Reviewing a minibinder against an Acidaminococcaceae Hpt domain

The site on this Hpt domain-containing protein from Acidaminococcaceae mixes greasy side chains with charged ones, across helices and a connecting loop. The chemical problem is to cover the nonpolar surface without stranding polar groups away from water. No assay was run, and all structures and effects on binding here are computed.

Target sequence: MLSMESLKEYGVKTNEGLARCCNMEAFYFKMITASVNDANFDKLGKALEAKDLKEAFEAAHALKGVAGNLALDPLYDAICEIVEPLRAGEDRDYTEAYKKVTDARDRLIAII

Starting binder, 85 residues: SNEEQFDLGVKEMDKLLKSLTKEQKKDFNEALKEVFDNPGLSKEEIIKKFKDKLKMDKKDKEEFIKKLEKKGIFQFIVKVVNSLQ

Co-folded model of the target and the binder:
Amino acid sequence: MLSMESLKEYGVKTNEGLARCCNMEAFYFKMITASVNDANFDKLGKALEAKDLKEAFEAAHALKGVAGNLALDPLYDAICEIVEPLRAGEDRDYTEAYKKVTDARDRLIAII
Amino acid sequence: SNEEQFDLGVKEMDKLLKSLTKEQKKDFNEALKEVFDNPGLSKEEIIKKFKDKLKMDKKDKEEFIKKLEKKGIFQFIVKVVNSLQ
């Protein structure tokens, strides 16, 4: 069940995220619920499978913005680990990094 | 852009909320929760939910609701509900 307590246990900086949502809990929770369904999760996965590093970077960068704005630190940190090599254009195996991103998203889904 | 429009709506809503007491902000949040829990409400139904939840003098409530409407806050709330489905 999504709550300020469960978000704090997950690792969210709830005060920062609330501030970006007018300090309205209902608004903040709606935005978090929407964020785990962001199309860029699938776009990132597909771009990595296609070895399209530019598209992968664009998707990861968009997810970084969403997670950062909502103060979803565990998800944000996982995205940062993949976005920086992609920004540099590094051709490497991204399977483990992508799994960290989807695992962080899935743990957030589990508390919704 | 949709992102610029969203940021502007949040900023406008935040400015209007600053005039509310802590208890009135709680009532506003309760109205938001009802709206988000009931997708498909019309703009008029959303306005009614806020009118019913806010506990303030009748004249002050009418002025506040008019201000929300003039600033496009109800249209913004409708867009948030529809785009986040």

In the starting model, the binder's first, second and fifth helices gather around target Phe27, reaching Cys22 and Met24 in the loop and helical residues including Ala26, Lys30 and Met31. Each step alters the best design so far and is compared with it.

In the first step, p.Val81Ala, predicted recognition of the target improves over the starting design. Binder Val81, in the fifth helix, has no lasting contact, whereas Ala81 hydrogen-bonds through its backbone to target Lys30. Removing the branched side chain may let the backbone approach the lysine. The change is kept.

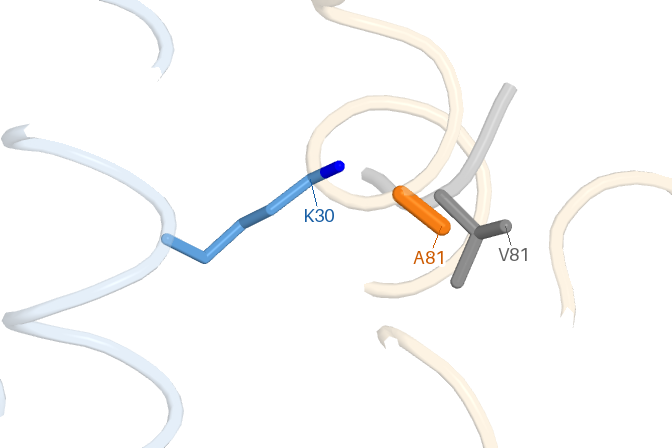
Binder p.Val81Ala beside target Lys30, with the old side chain gray, the new one orange and the target blue. In every panel, a dashed line is a polar contact in that particular model; the text follows the consensus of the predictions, so the two can differ.

The next variant, p.Lys33Arg, is predicted to be about as effective as the best design so far. Both positive side chains only graze target Ala26 from the second helix, while binder Asn29 loses contact with target Met24. Lysine stays.

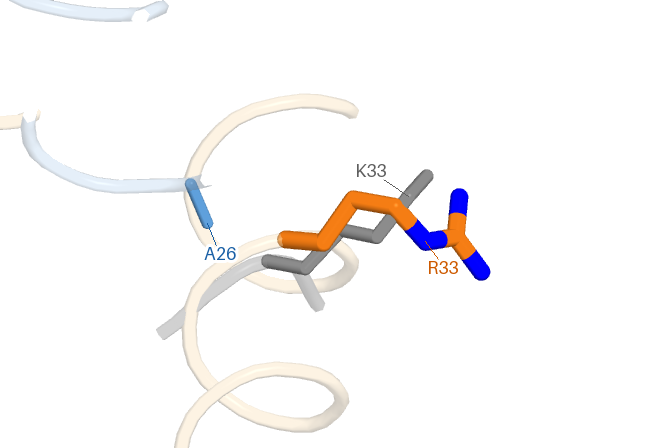
Binder p.Lys33Arg near target Ala26.

For p.Phe36Ile, the forecast is much worse binding. Binder Phe36, in the second helix, lies against target Ala26, Phe27 and Lys30, but with isoleucine the complex cannot be modelled reliably. A shorter, branched side chain presumably cannot replace the ring's broad face. Phenylalanine is retained.

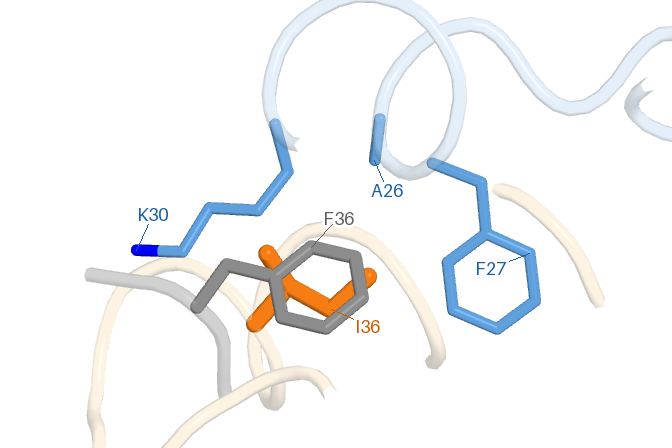
Binder p.Phe36Ile with target Ala26, Phe27 and Lys30.

The change p.Asp14Asn probably improves binding, according to the model. In the binder's first helix, Asp14 only brushes target Cys22, while Asn14 settles against it. A neutral amide is plausibly easier to place by this weakly polar residue than a carboxylate, which holds water tightly. Asn14 is carried forward.

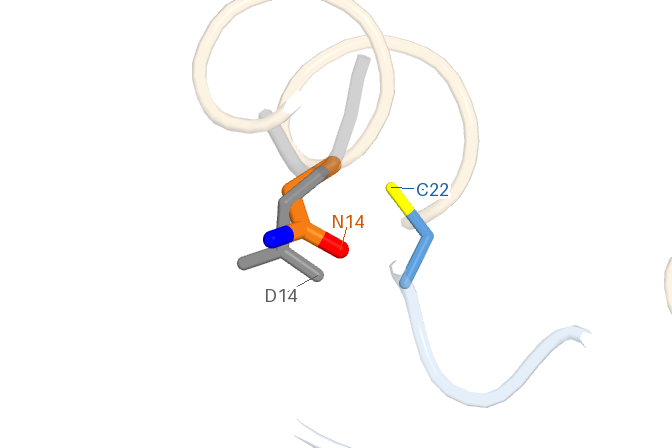
Binder p.Asp14Asn beside target Cys22.

With p.Asp7Lys and p.Val80Ile together, predicted affinity is higher. Binder position 7, in the first helix, makes no persistent contact with either charge. In the fifth helix, Ile80 keeps valine's contact with target Phe27 and also reaches Met31. The extra carbon may fill nonpolar space, but neither change can be credited alone. Both are kept.

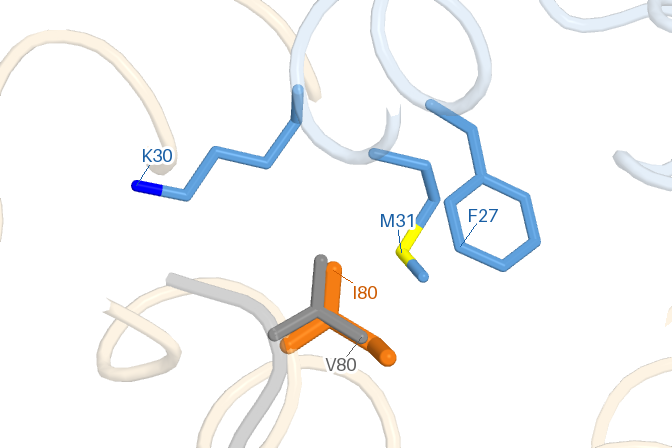
Binder p.Val80Ile with target Phe27, Lys30 and Met31.

Modelled in complex with the target, p.Glu12Gln seems no different as a binder. Neither side chain engages the target from this first-helix position, which may explain why removing the charge matters little. Glutamate stays.

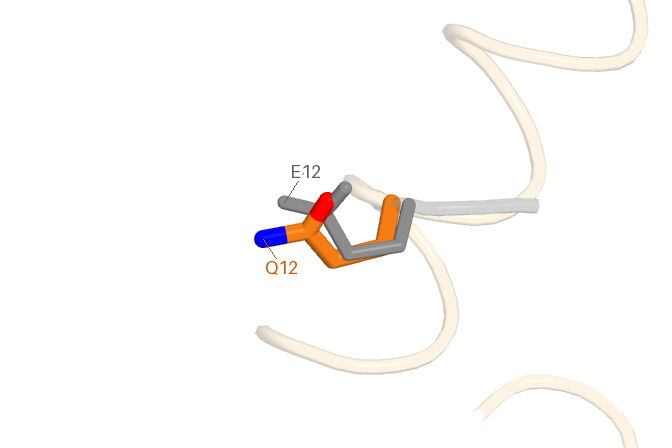
Binder p.Glu12Gln, with no target residue close enough to draw.

In the p.Leu32Asp variant, predicted recognition is far poorer. Binder Leu32, in the second helix, rests on target Met24. Aspartate still touches it and adds a salt bridge to target Lys30, but the binder shifts. Its Asn2 and Glu3 meet target Asp38 and Gly65, respectively, while its Phe6 leaves target Phe27 and its Val10 and Asn14 leave Cys22. The ion pair apparently cannot repay the disrupted nonpolar fit, and leucine is retained.

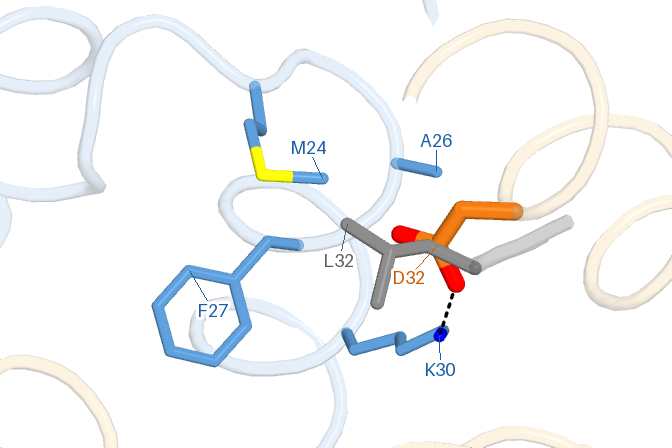
Binder p.Leu32Asp with target Met24, Ala26, Phe27 and Lys30.

As a variant of the best design so far, p.Phe36Leu is predicted to be a much weaker binder. As with isoleucine, no trustworthy arrangement emerges to replace the ring's contacts with target Ala26, Phe27 and Lys30. Leucine branches farther from the backbone, so the shared shortcoming is probably the missing ring. Phe36 stays.

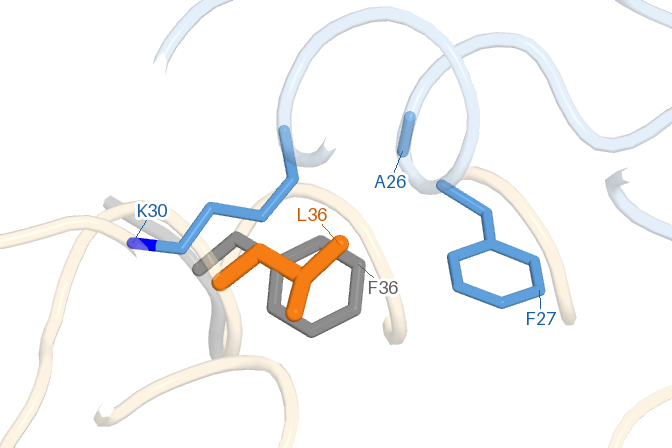
Binder p.Phe36Leu, laid onto the earlier design's pose, with target Ala26, Phe27 and Lys30.

For p.Ile73Val, the expectation is little change in binding. This trims a carbon from a fifth-helix binder residue that has no regular contact with the target in either form. Isoleucine remains.

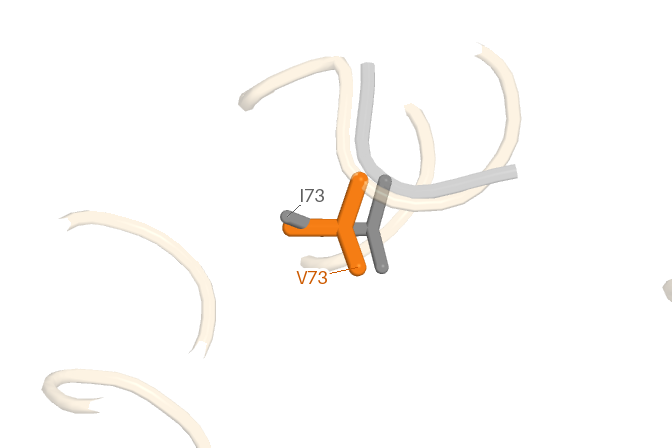
Binder p.Ile73Val, with no target residue near enough to show.

The change p.Gln85Leu probably strengthens binding in the model. Gln85, the binder's last residue, forms a backbone-to-backbone hydrogen bond with target Asp38, whereas Leu85 holds no consistent contact. The contacts do not explain the gain, but the change is carried forward.

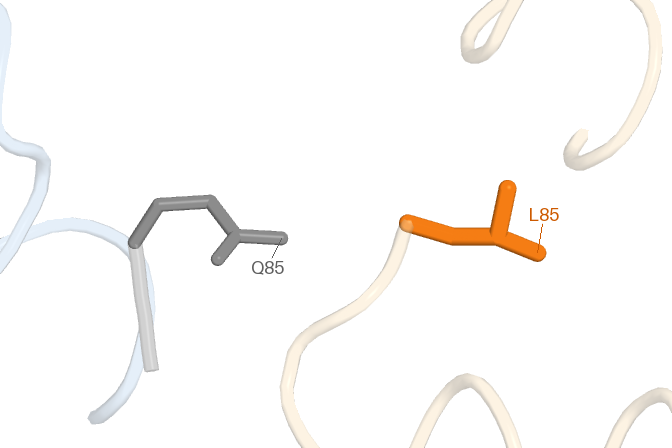
Binder p.Gln85Leu, with the old binder laid onto the new pose and no target residue in drawing range.

When p.Ile73Val is tried on this updated design, predicted affinity is similar. Binder position 73 again stays clear of the target, and although binder Asn29 loses contact with target Met24, the outcome hardly moves. The change is not adopted.

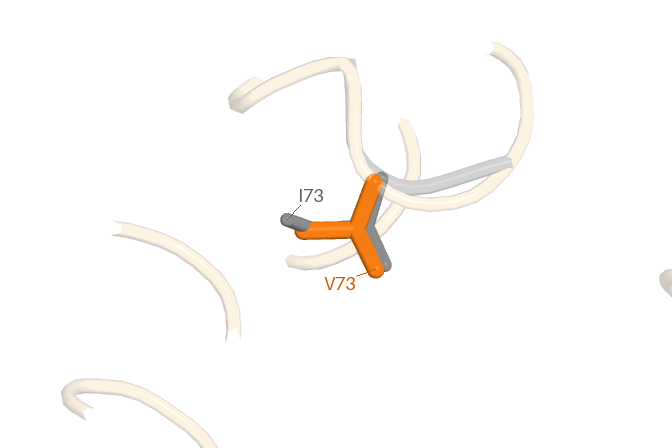
Binder p.Ile73Val in the updated design, with no target residue close enough to draw.

Modelled with the target, the pair p.Lys33Glu and p.Ile80Val appears to bind more weakly. Binder Glu33 skims target Ala26 as lysine does, and Val80 keeps target Phe27 but gives up Met31. Binder Glu3 gains a hydrogen bond to target Asn69. The loss fits a benefit from isoleucine's reach, though the charge reversal could also be responsible. Neither change is kept.

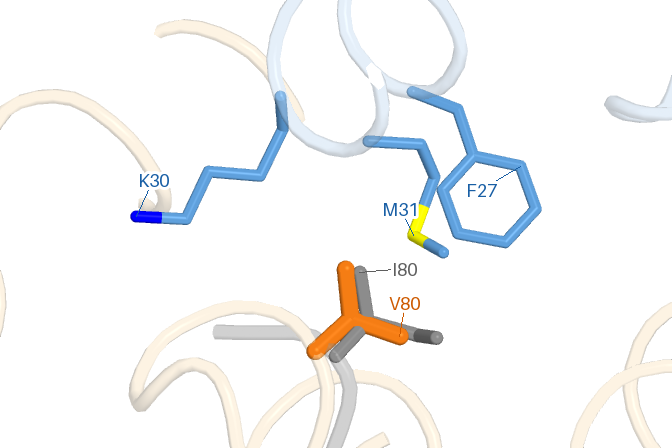
Binder p.Ile80Val with target Phe27, Lys30 and Met31.

In the p.Lys49Ile variant, predicted recognition about equals that of the best design so far. This position lies in the binder's third helix, where neither the charged nor the nonpolar side chain finds a partner on the target. Lysine stays.

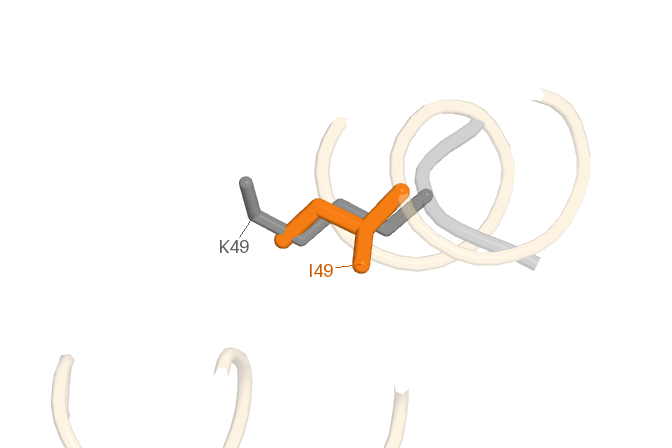
Binder p.Lys49Ile, with no target residue near enough to show.

The variant p.Lys43Leu is expected to be a comparably effective binder. This third-helix position is also off the interface before and after, so the added hydrophobic surface has nothing on the target to cover. The change is set aside.

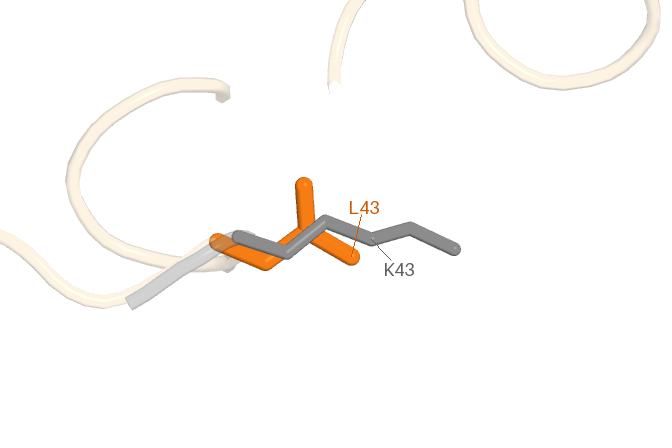
Binder p.Lys43Leu, with no target residue in drawing range.

For p.Phe36Tyr, the prediction is worse binding. Binder Tyr36 preserves the contacts with target Ala26, Phe27 and Lys30, and the loss is milder than with isoleucine or leucine. That supports a need for the ring, while the added hydroxyl may crowd the site or be costly to take out of water. Phe36 is retained.

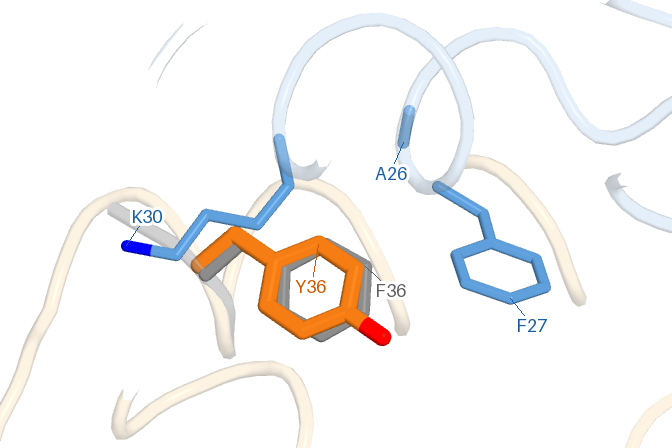
Binder p.Phe36Tyr with target Ala26, Phe27 and Lys30.

The change p.Lys15Glu probably makes no difference to modelled binding. Although next to Asn14 in the binder's first helix, position 15 forms no stable contact with either charge. Lysine remains.

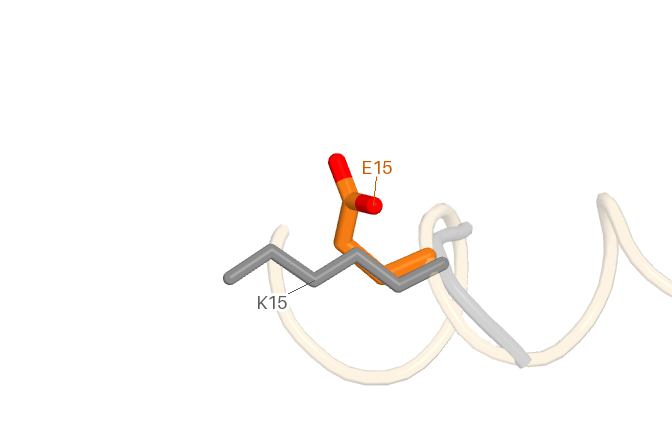
Binder p.Lys15Glu, with no target residue close enough to draw.

With p.Ala81Asp, predicted affinity is similar. Binder Asp81 keeps the backbone hydrogen bond to target Lys30, while binder Met13 and Phe36 lose contact with target Phe27. Both alanine and aspartate lack valine's branch next to the backbone, which may be what permits that bond. Alanine stays.

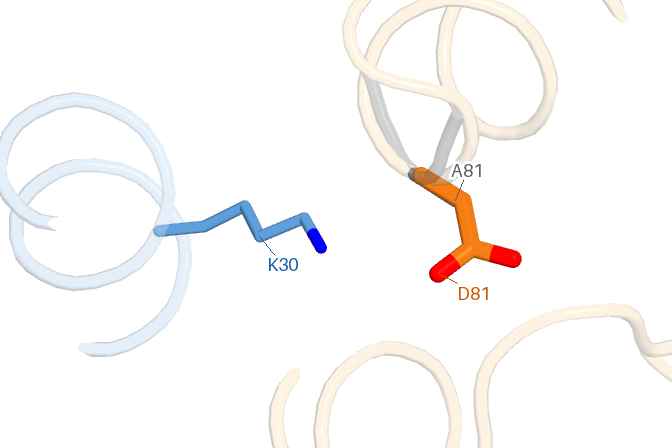
Binder p.Ala81Asp beside target Lys30.

The best design overall carries p.Asp7Lys, p.Asp14Asn, p.Val80Ile, p.Val81Ala and p.Gln85Leu. It is predicted to bind far better than the starting design, and its interface is modelled with confidence.

Final sequence: SNEEQFKLGVKEMNKLLKSLTKEQKKDFNEALKEVFDNPGLSKEEIIKKFKDKLKMDKKDKEEFIKKLEKKGIFQFIVKIANSLL

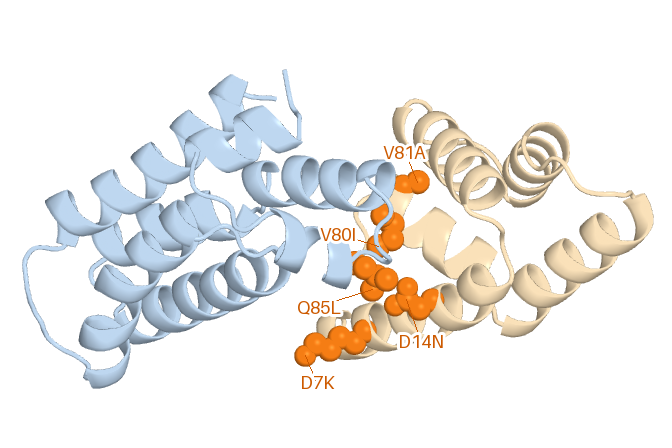
The final complex, with the target pale blue, the binder pale orange and side chains that differ from the start as orange spheres.

The predictions favor a nonpolar cradle for target Phe27, built from binder Phe6, Val10, Met13, Phe36, Phe76 and Ile80, with Phe6 and Ile80 also covering target Met31. Position 36 does best with an unsubstituted aromatic ring. Isoleucine is the preferred choice at 80, though it was never tested alone.

Along the target's loop, the favored design sets neutral Asn14 beside Cys22 and surrounds Met24 with Leu17, Lys25, Asn29 and a hydrophobic Leu32. Binder Asn29 also hydrogen-bonds to the backbone of target Glu25 and Ala26, while alanine or aspartate at binder position 81 allows a backbone bond to target Lys30. Leucine is favored at the binder's end for reasons that remain unclear, and the changes tried at 12, 15, 43, 49 and 73 offer no clear gain. The predictions argue against leucine, isoleucine or tyrosine at 36, and against aspartate at 32, even though it offers a salt bridge.